# Side-chain replacements in a minibinder against a bacterial STAS/SEC14 domain-containing protein

Target sequence: MIEMINIGLPDAIAYRIEGKITEKEMKTVLAIFRKKIKKNEKLIIYQEVVSIGGVEFNAMIEKWKFFLAFGLSHFSRIAVVTHKKWIHKLVDLEGKLFKSIEMRGFSKEEKDQAIEFLS

Starting minibinder: KKLSRSDIIVLLLYGYGLNHEDVVKYLIDKQGVSPEELLDIIDEVDEFLDKLVENTDDLDDEDIEEMRDFANERKRFLKKLRKVVREYKQ

A model of the two together, with the target as the first chain:
């Protein structure tokens, strides 16, 4: 499930992931990304990860269509909020690889810090 | 759109459900990545996965299991991808 959420930052795209991601949910998020890109706006992302339940095959296809069209160049800042510390390690390592994107992991108790990072 | 080296690294790290032959054909034929460069990128992703799993100091058992499952699955994908690249004829 992807659920759109409000974090009080109108320039950010914020959502929560819990369990399996469907094609409809993926298309919804990617449409929001495309709308920002068409306006020449950078993608500022707040993502909460509650659980990982996989991705429907057609949702994965839609993700890859977007990625092959736009790559990573439109992303500016990404906050990943999760209790899963191994994902914090993954995000930290990715941040060292991708100098054009600021990426940071936060615990569930650090939501205010995540919002401050995206501000 | 021409993919950067970083774009290709993300593709290989998170490319679940992608067919090995289709990925190699796309990267070599459509993106113009040489077989030698693609093998170097595969090695870089493999090293990234090695770095990910080497530090478990503050992880509980569930985190370690999930992290190793992710890395092992991706390493299996990369192992087959290398074979496809080495056998690929343009």
């Amino acid at each position: 499930m992807i659920e759109m959420i409000n974090i009080g930052l109108p320039d950010a795209i914020a959502y929560r992931i819990e369990g399996k991601i469907t094609e409809k949910e993926m298309k919804t998020v990617l449409a929001i990304f495309r709308k920002k890109i068409k306006k020449n706006e950078k993608l500022i992302i707040y993502q909460e990860v509650v659980s990982i339940g996989g991705v429907e095959f057609n949702a994965m296809i839609e993700k890859w269509k977007f990625f092959l069209a736009f790559g990573l160049s439109h992303f500016s800042r990404i906050a990943v909020v999760t209790h899963k510390k191994w994902i914090h390690k993954l995000v930290d390592l990715e941040g060292k690889l991708f100098k054009s994107i600021e990426m940071r992991g936060f615990s569930k108790e650090e939501k205010d810090q995540a919002i401050e990072f995206l501000s | 759109k021409k993919l950067s080296r970083s774009d290709i690294i993300v593709l290989l790290l998170y490319g679940y459900g992608l067919n090995h032959e289709d990925v190699v054909k796309y990267l070599i034929d459509k993106q113009g990545v040489s077989p030698e460069e693609l093998l170097d990128i595969i090695d870089e992703v493999d090293e990234f996965l090695d770095k990910l799993v080497e530090n478990t100091d503050d992880l509980d058992d569930e985190d370690i299991e999930e992290m190793r499952d992710f890395a092992n699955e991706r390493k299996r994908f990369l192992k087959k991808l290398r074979k496809v690249v080495r056998e690929y004829k343009q």

Every structure and effect on binding described here was computed, not measured.

Mutant 1. Put simply, L52F with D58H was predicted to make the binder grip the target less tightly. Phe52 kept leucine's contacts with target Lys89, Leu90 and Leu93 and added Trp86, but binder Leu59 lost that tryptophan. His58, like the aspartate, only grazed target Lys85. Neither replacement could be singled out, and both were dropped.

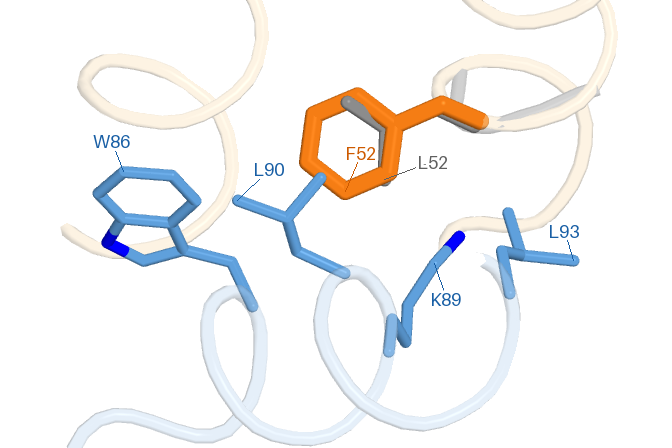
L52F beside target Trp86, Lys89, Leu90 and Leu93, with the old side chain gray, the new one orange and target residues blue. Only one of the repeated predictions is pictured each time, with dashes for its possible hydrogen bonds; the discussion ignores those that don't recur across predictions.

Mutant 2. As far as predicted binding went, L52F with M67S was neutral. Phe52 again reached target Trp86, this time losing Lys89, while Ser67 touched Trp86 as methionine had. A ring at 52 could evidently be accommodated in this pairing, but the starting design remained the running best.

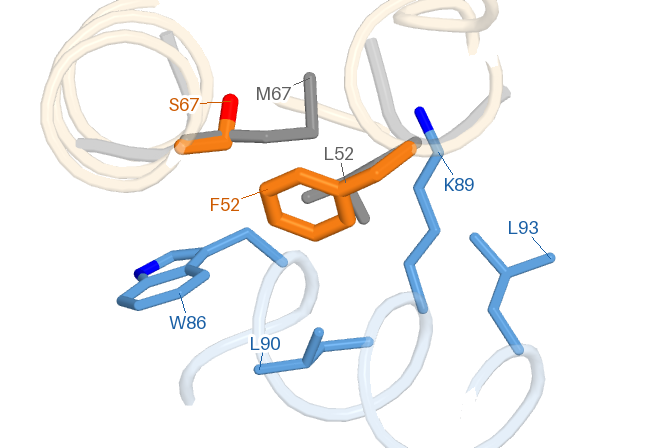
L52F and M67S with target Trp86, Lys89, Leu90 and Leu93.

Mutant 3. Carrying G15F, the binder improved on the running best in predicted binding. Gly15, in a loop, had hardly reached target Trp64, whereas phenylalanine lay against Lys63, Trp64 and Phe67. Covering this largely aromatic patch with a nonpolar ring probably explained the gain. This mutant became the running best.

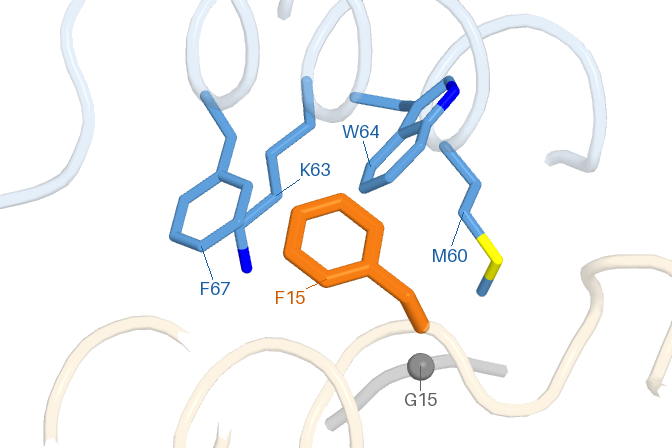
G15F with target Met60, Lys63, Trp64 and Phe67.

Mutant 4. The model said Y14D left the interface about as strong as before. Tyr14, in the binder's first helix, had rested against target Glu94 and hydrogen-bonded to it. Aspartate instead formed a salt bridge with target Lys63, so one polar interaction may have paid for the other. Tyr14 stayed.

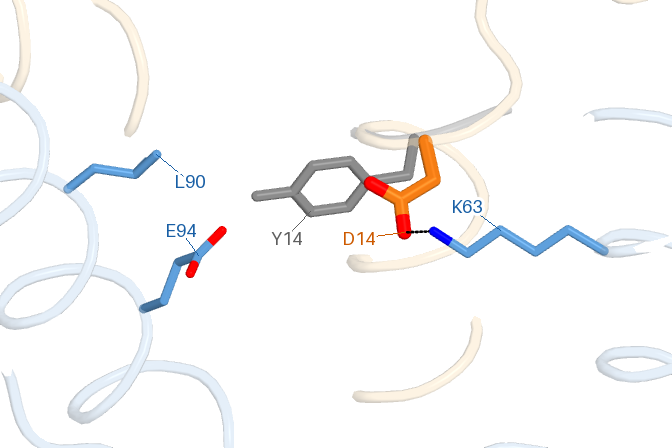
Y14D with target Lys63, Leu90 and Glu94.

Mutant 5. In short, K1A with D58G was predicted to leave the binder holding on much as before. Trimming the terminal lysine removed its contact with target Phe70, while Gly58 made a backbone hydrogen bond to target Lys85. Either these loop contacts mattered little or they offset each other. Neither replacement was kept.

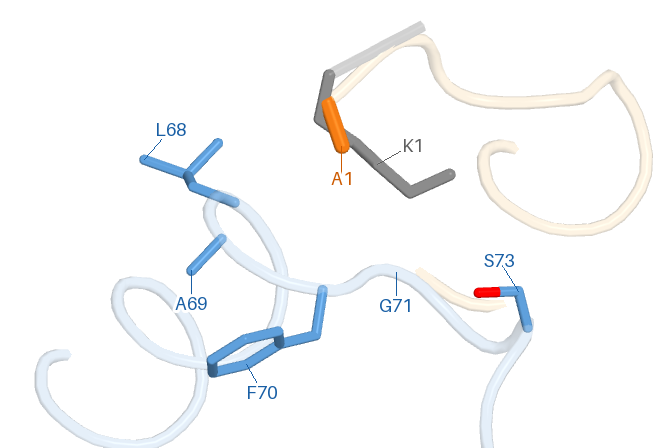
K1A with target Leu68, Ala69, Phe70, Gly71 and Ser73.

Mutant 6. For predicted binding, F48M with D58A was neutral. In the binder's third helix, Met48 retained phenylalanine's contacts with target Leu90, Leu93 and Leu97, losing only Glu94. A long, flexible nonpolar chain apparently served these leucines about as well as a ring. Ala58 remained at the fringe, and the running best stood.

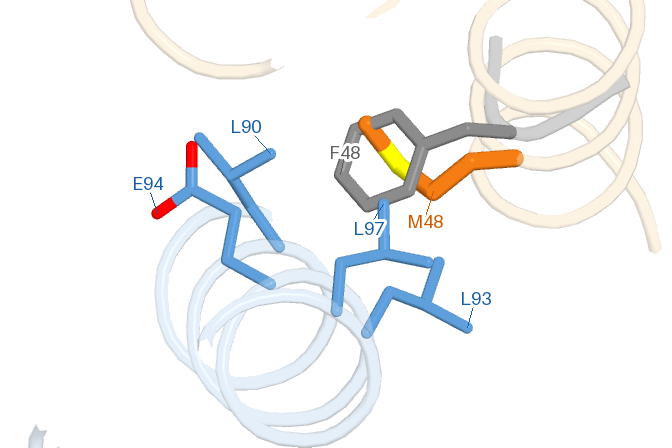
F48M with target Leu90, Leu93, Glu94 and Leu97.

Mutant 7. With F15M and L52W, the binder fell far below the running best in predicted binding. Met15 kept the earlier contacts and added target Met60. Trp52 reached target Trp86 but lost its backbone hydrogen bond to Lys89, and binder Phe48 lost target Leu90 and Glu94. The bulky indole may have disturbed its neighbour's packing, although Met15 could also have contributed. Both were discarded.

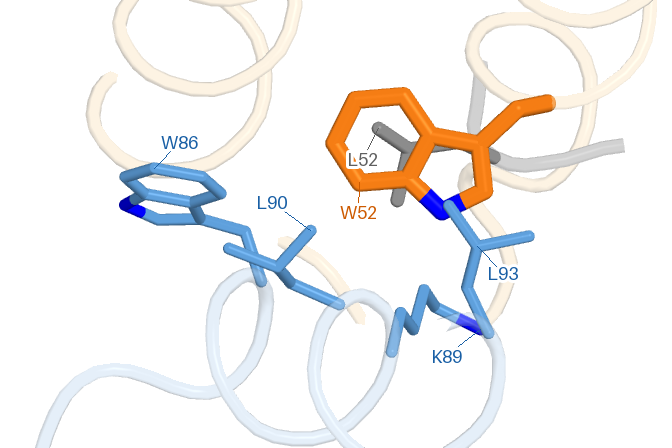
L52W with target Trp86, Lys89, Leu90 and Leu93.

Mutant 8. According to the model, D58E left the interface intact. The longer acid still only brushed target Lys85 and formed no salt bridge, showing that nearby opposite charges need not pair. Asp58 stayed.

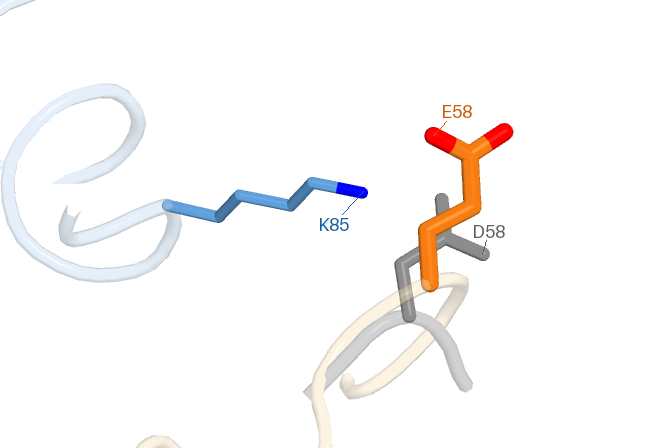
D58E with target Lys85.

Mutant 9. Put simply, L3F was predicted to make the binder stick more tightly. Leu3, in the N-terminal loop, had touched target Phe67 alone, while phenylalanine spanned Phe67 and Leu68. Binder Phe15 also picked up target Met60. The broader ring probably buried more of this hydrophobic surface, and L3F joined G15F in the running best.

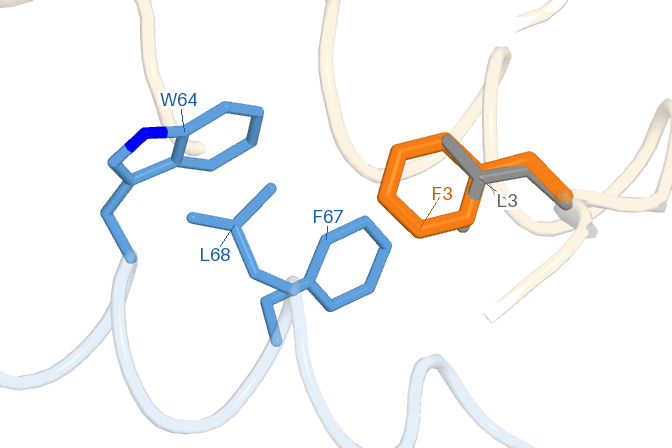
L3F with target Trp64, Phe67 and Leu68.

Mutant 10. In terms of predicted binding, F15W with E66A was detrimental. Trp15 touched the same target residues as phenylalanine. Ala66, in the binder's fourth helix, still met target Trp86 but lost glutamate's hydrogen bond to it and the salt bridge with target Lys84. Those losses were a plausible cause, though a poorer fit of Trp15 could not be excluded. Neither was retained.

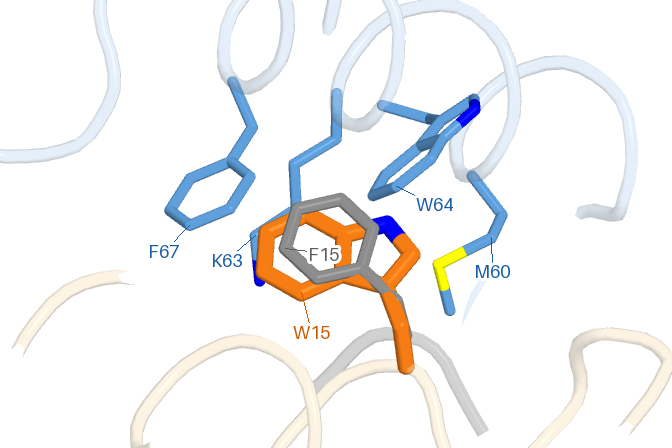
F15W with target Met60, Lys63, Trp64 and Phe67.

Mutant 11. Carrying F48W and L59F, the binder roughly matched the running best in predicted binding. Trp48 preserved phenylalanine's contacts and added a hydrogen bond to the backbone of target Leu93. Phe59 kept target Lys85 and Trp86 and gained Lys89, which binder Leu52 no longer packed against. The larger rings seemed to fit without adding much, and neither was adopted.

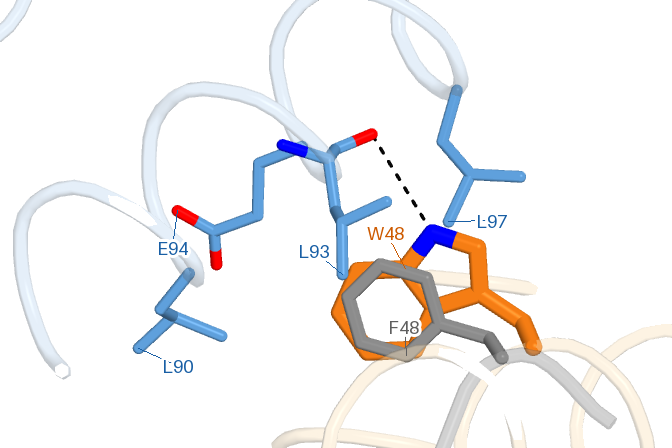
F48W with target Leu90, Leu93, Glu94 and Leu97.

Mutant 12. The model said E87K left the strength of the interface essentially unchanged. Neither side chain at this fourth-helix position made lasting contact with the target, which probably explained why reversing the charge mattered so little. Glu87 stayed.

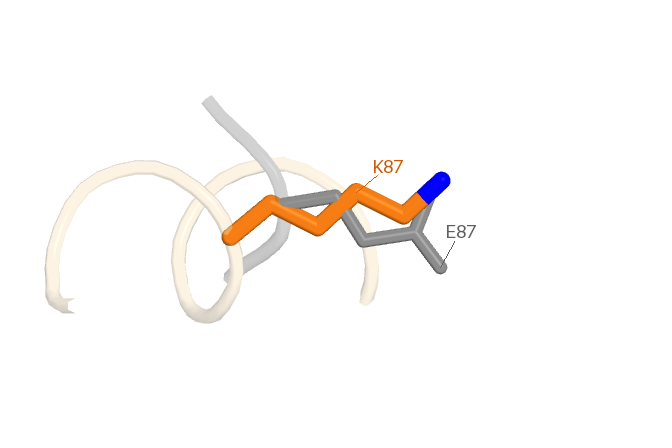
E87K, with no target residue close enough to be drawn.

Mutant 13. In plain terms, F48L with M67F was predicted to loosen the binder's hold greatly. Leu48 barely reached target Leu93 and lost Leu90, Glu94 and Leu97. Binder Phe67 added target Lys89 to its Trp86 contact, while binder Leu52 and Glu54 lost their backbone hydrogen bonds to Lys89. Leucine may have lacked the reach of phenylalanine, methionine or tryptophan at 48, but the new ring could also have shifted the fit. Both were dropped.

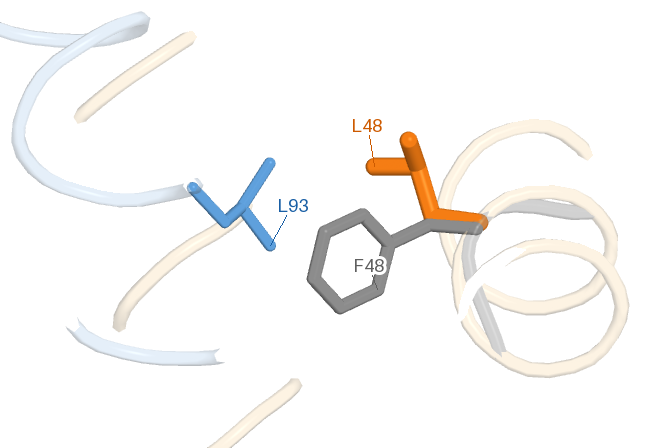
F48L near target Leu93, with the old binder laid onto the new pose.

Mutant 14. As for predicted binding, S6D with V10F was beneficial. In the first helix, Ser6 had only skimmed the target. Aspartate lay against target Phe98 and hydrogen-bonded to Ser100 and to the backbone of Lys99 and Ser100, a loop suited to a carboxylate acceptor. Phe10 kept valine's target partners, Phe67, Leu72 and Phe98, perhaps filling the space between them better. The credit could not be divided, and both entered the running best.

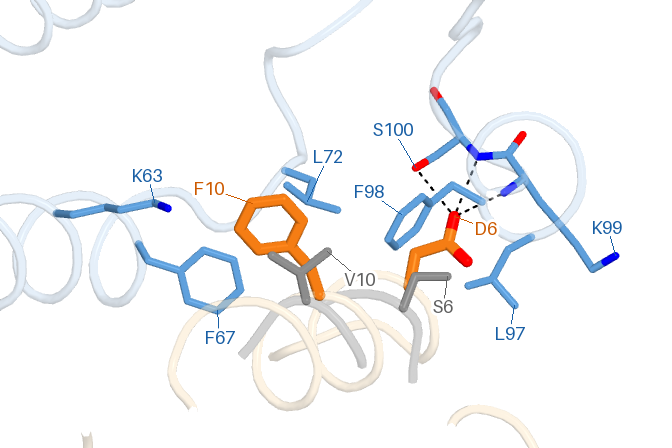
S6D and V10F with target Lys63, Phe67, Leu72, Leu97, Phe98, Lys99 and Ser100.

Mutant 15. With the reversion F15G, the binder was about level with the running best in predicted binding. The ring's packing against target Lys63, Trp64 and Phe67 vanished, but binder Phe10 and Tyr14 now touched Trp64. They may have compensated, making Phe15 less important than when it was introduced. Phe15 was nevertheless retained.

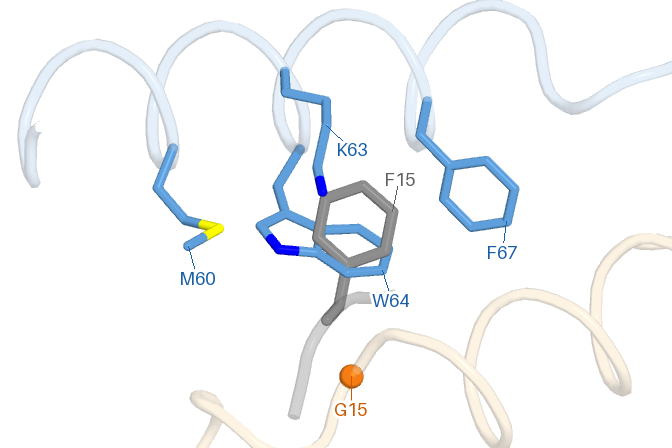
F15G with target Met60, Lys63, Trp64 and Phe67.

Mutant 16. The model indicated that F15Q weakened the interface. Glutamine kept target Trp64 but lost Lys63 and Phe67. Since glycine had been tolerated, lost packing alone was an unlikely explanation. The polar amide may have suited the patch poorly while keeping neighbouring rings from covering it. Phe15 stayed.

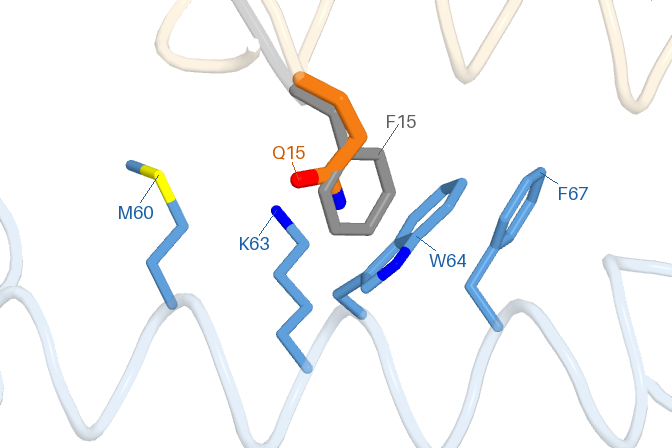
F15Q with target Met60, Lys63, Trp64 and Phe67.

Mutant 17. Put simply, I9W with F15W was predicted to make the binder stick far less tightly. Neither tryptophan gained a target partner: Trp9 kept Leu97 and Phe98, and Trp15 kept Lys63, Trp64 and Phe67. Meanwhile, binder Asp6 lost its hydrogen bonds to target Ser100, and binder Glu44 lost target Leu97. Trp9 may have crowded that region, although Trp15 was not ruled out. Both were discarded.

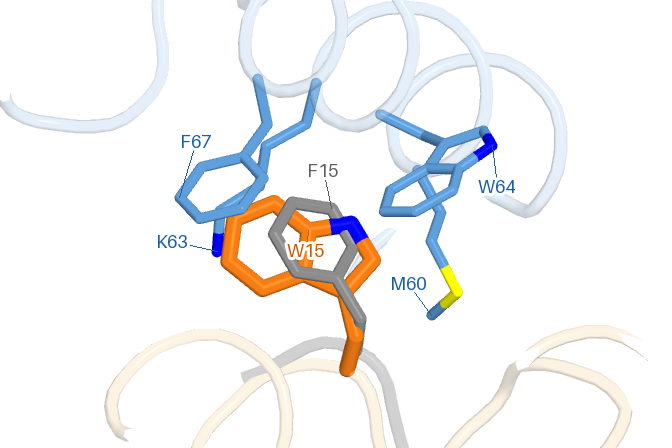
F15W with target Met60, Lys63, Trp64 and Phe67.

The best design overall was mutant 14, carrying L3F, S6D, V10F and G15F. Its predicted binding was far better than that of the starting design, and its interface was modelled with confidence.

Final minibinder: KKFSRDDIIFLLLYFYGLNHEDVVKYLIDKQGVSPEELLDIIDEVDEFLDKLVENTDDLDDEDIEEMRDFANERKRFLKKLRKVVREYKQ

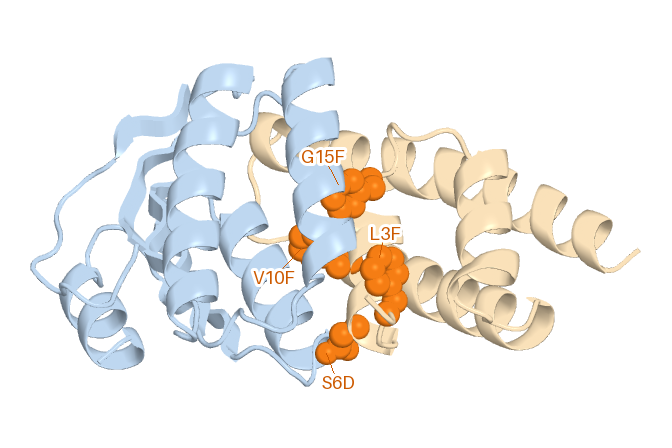
The final complex, with the target pale blue, the binder pale orange and side chains that differ from the start as orange spheres.

Against this target, the predictions favored nonpolar cover for two helical surfaces, with polar contacts at their edges. Around target Trp64, Phe67 and Leu68, they favored phenylalanine at binder positions 3 and 15, although glycine sufficed at 15 in the final design. Binder Phe10 against target Phe67, Leu72 and Phe98 was favored together with Asp6, which hydrogen-bonded to the adjoining loop.

On the other surface, target Leu90, Leu93 and Leu97 suited a long or aromatic hydrophobic side chain at binder position 48, with leucine sufficient at 52. Binder Leu59, Asp63, Met67 and Phe70 surrounded target Trp86, and binder Glu66 supplied a hydrogen bond there and a salt bridge to target Lys84. Binder positions 58 and 87 offered little to gain.

The predictions disfavored glutamine at binder position 15. They also cautioned against tryptophan at 9, 15 or 52, leucine at 48, phenylalanine at 67 and the loss of Glu66, though each of these was seen only alongside another replacement.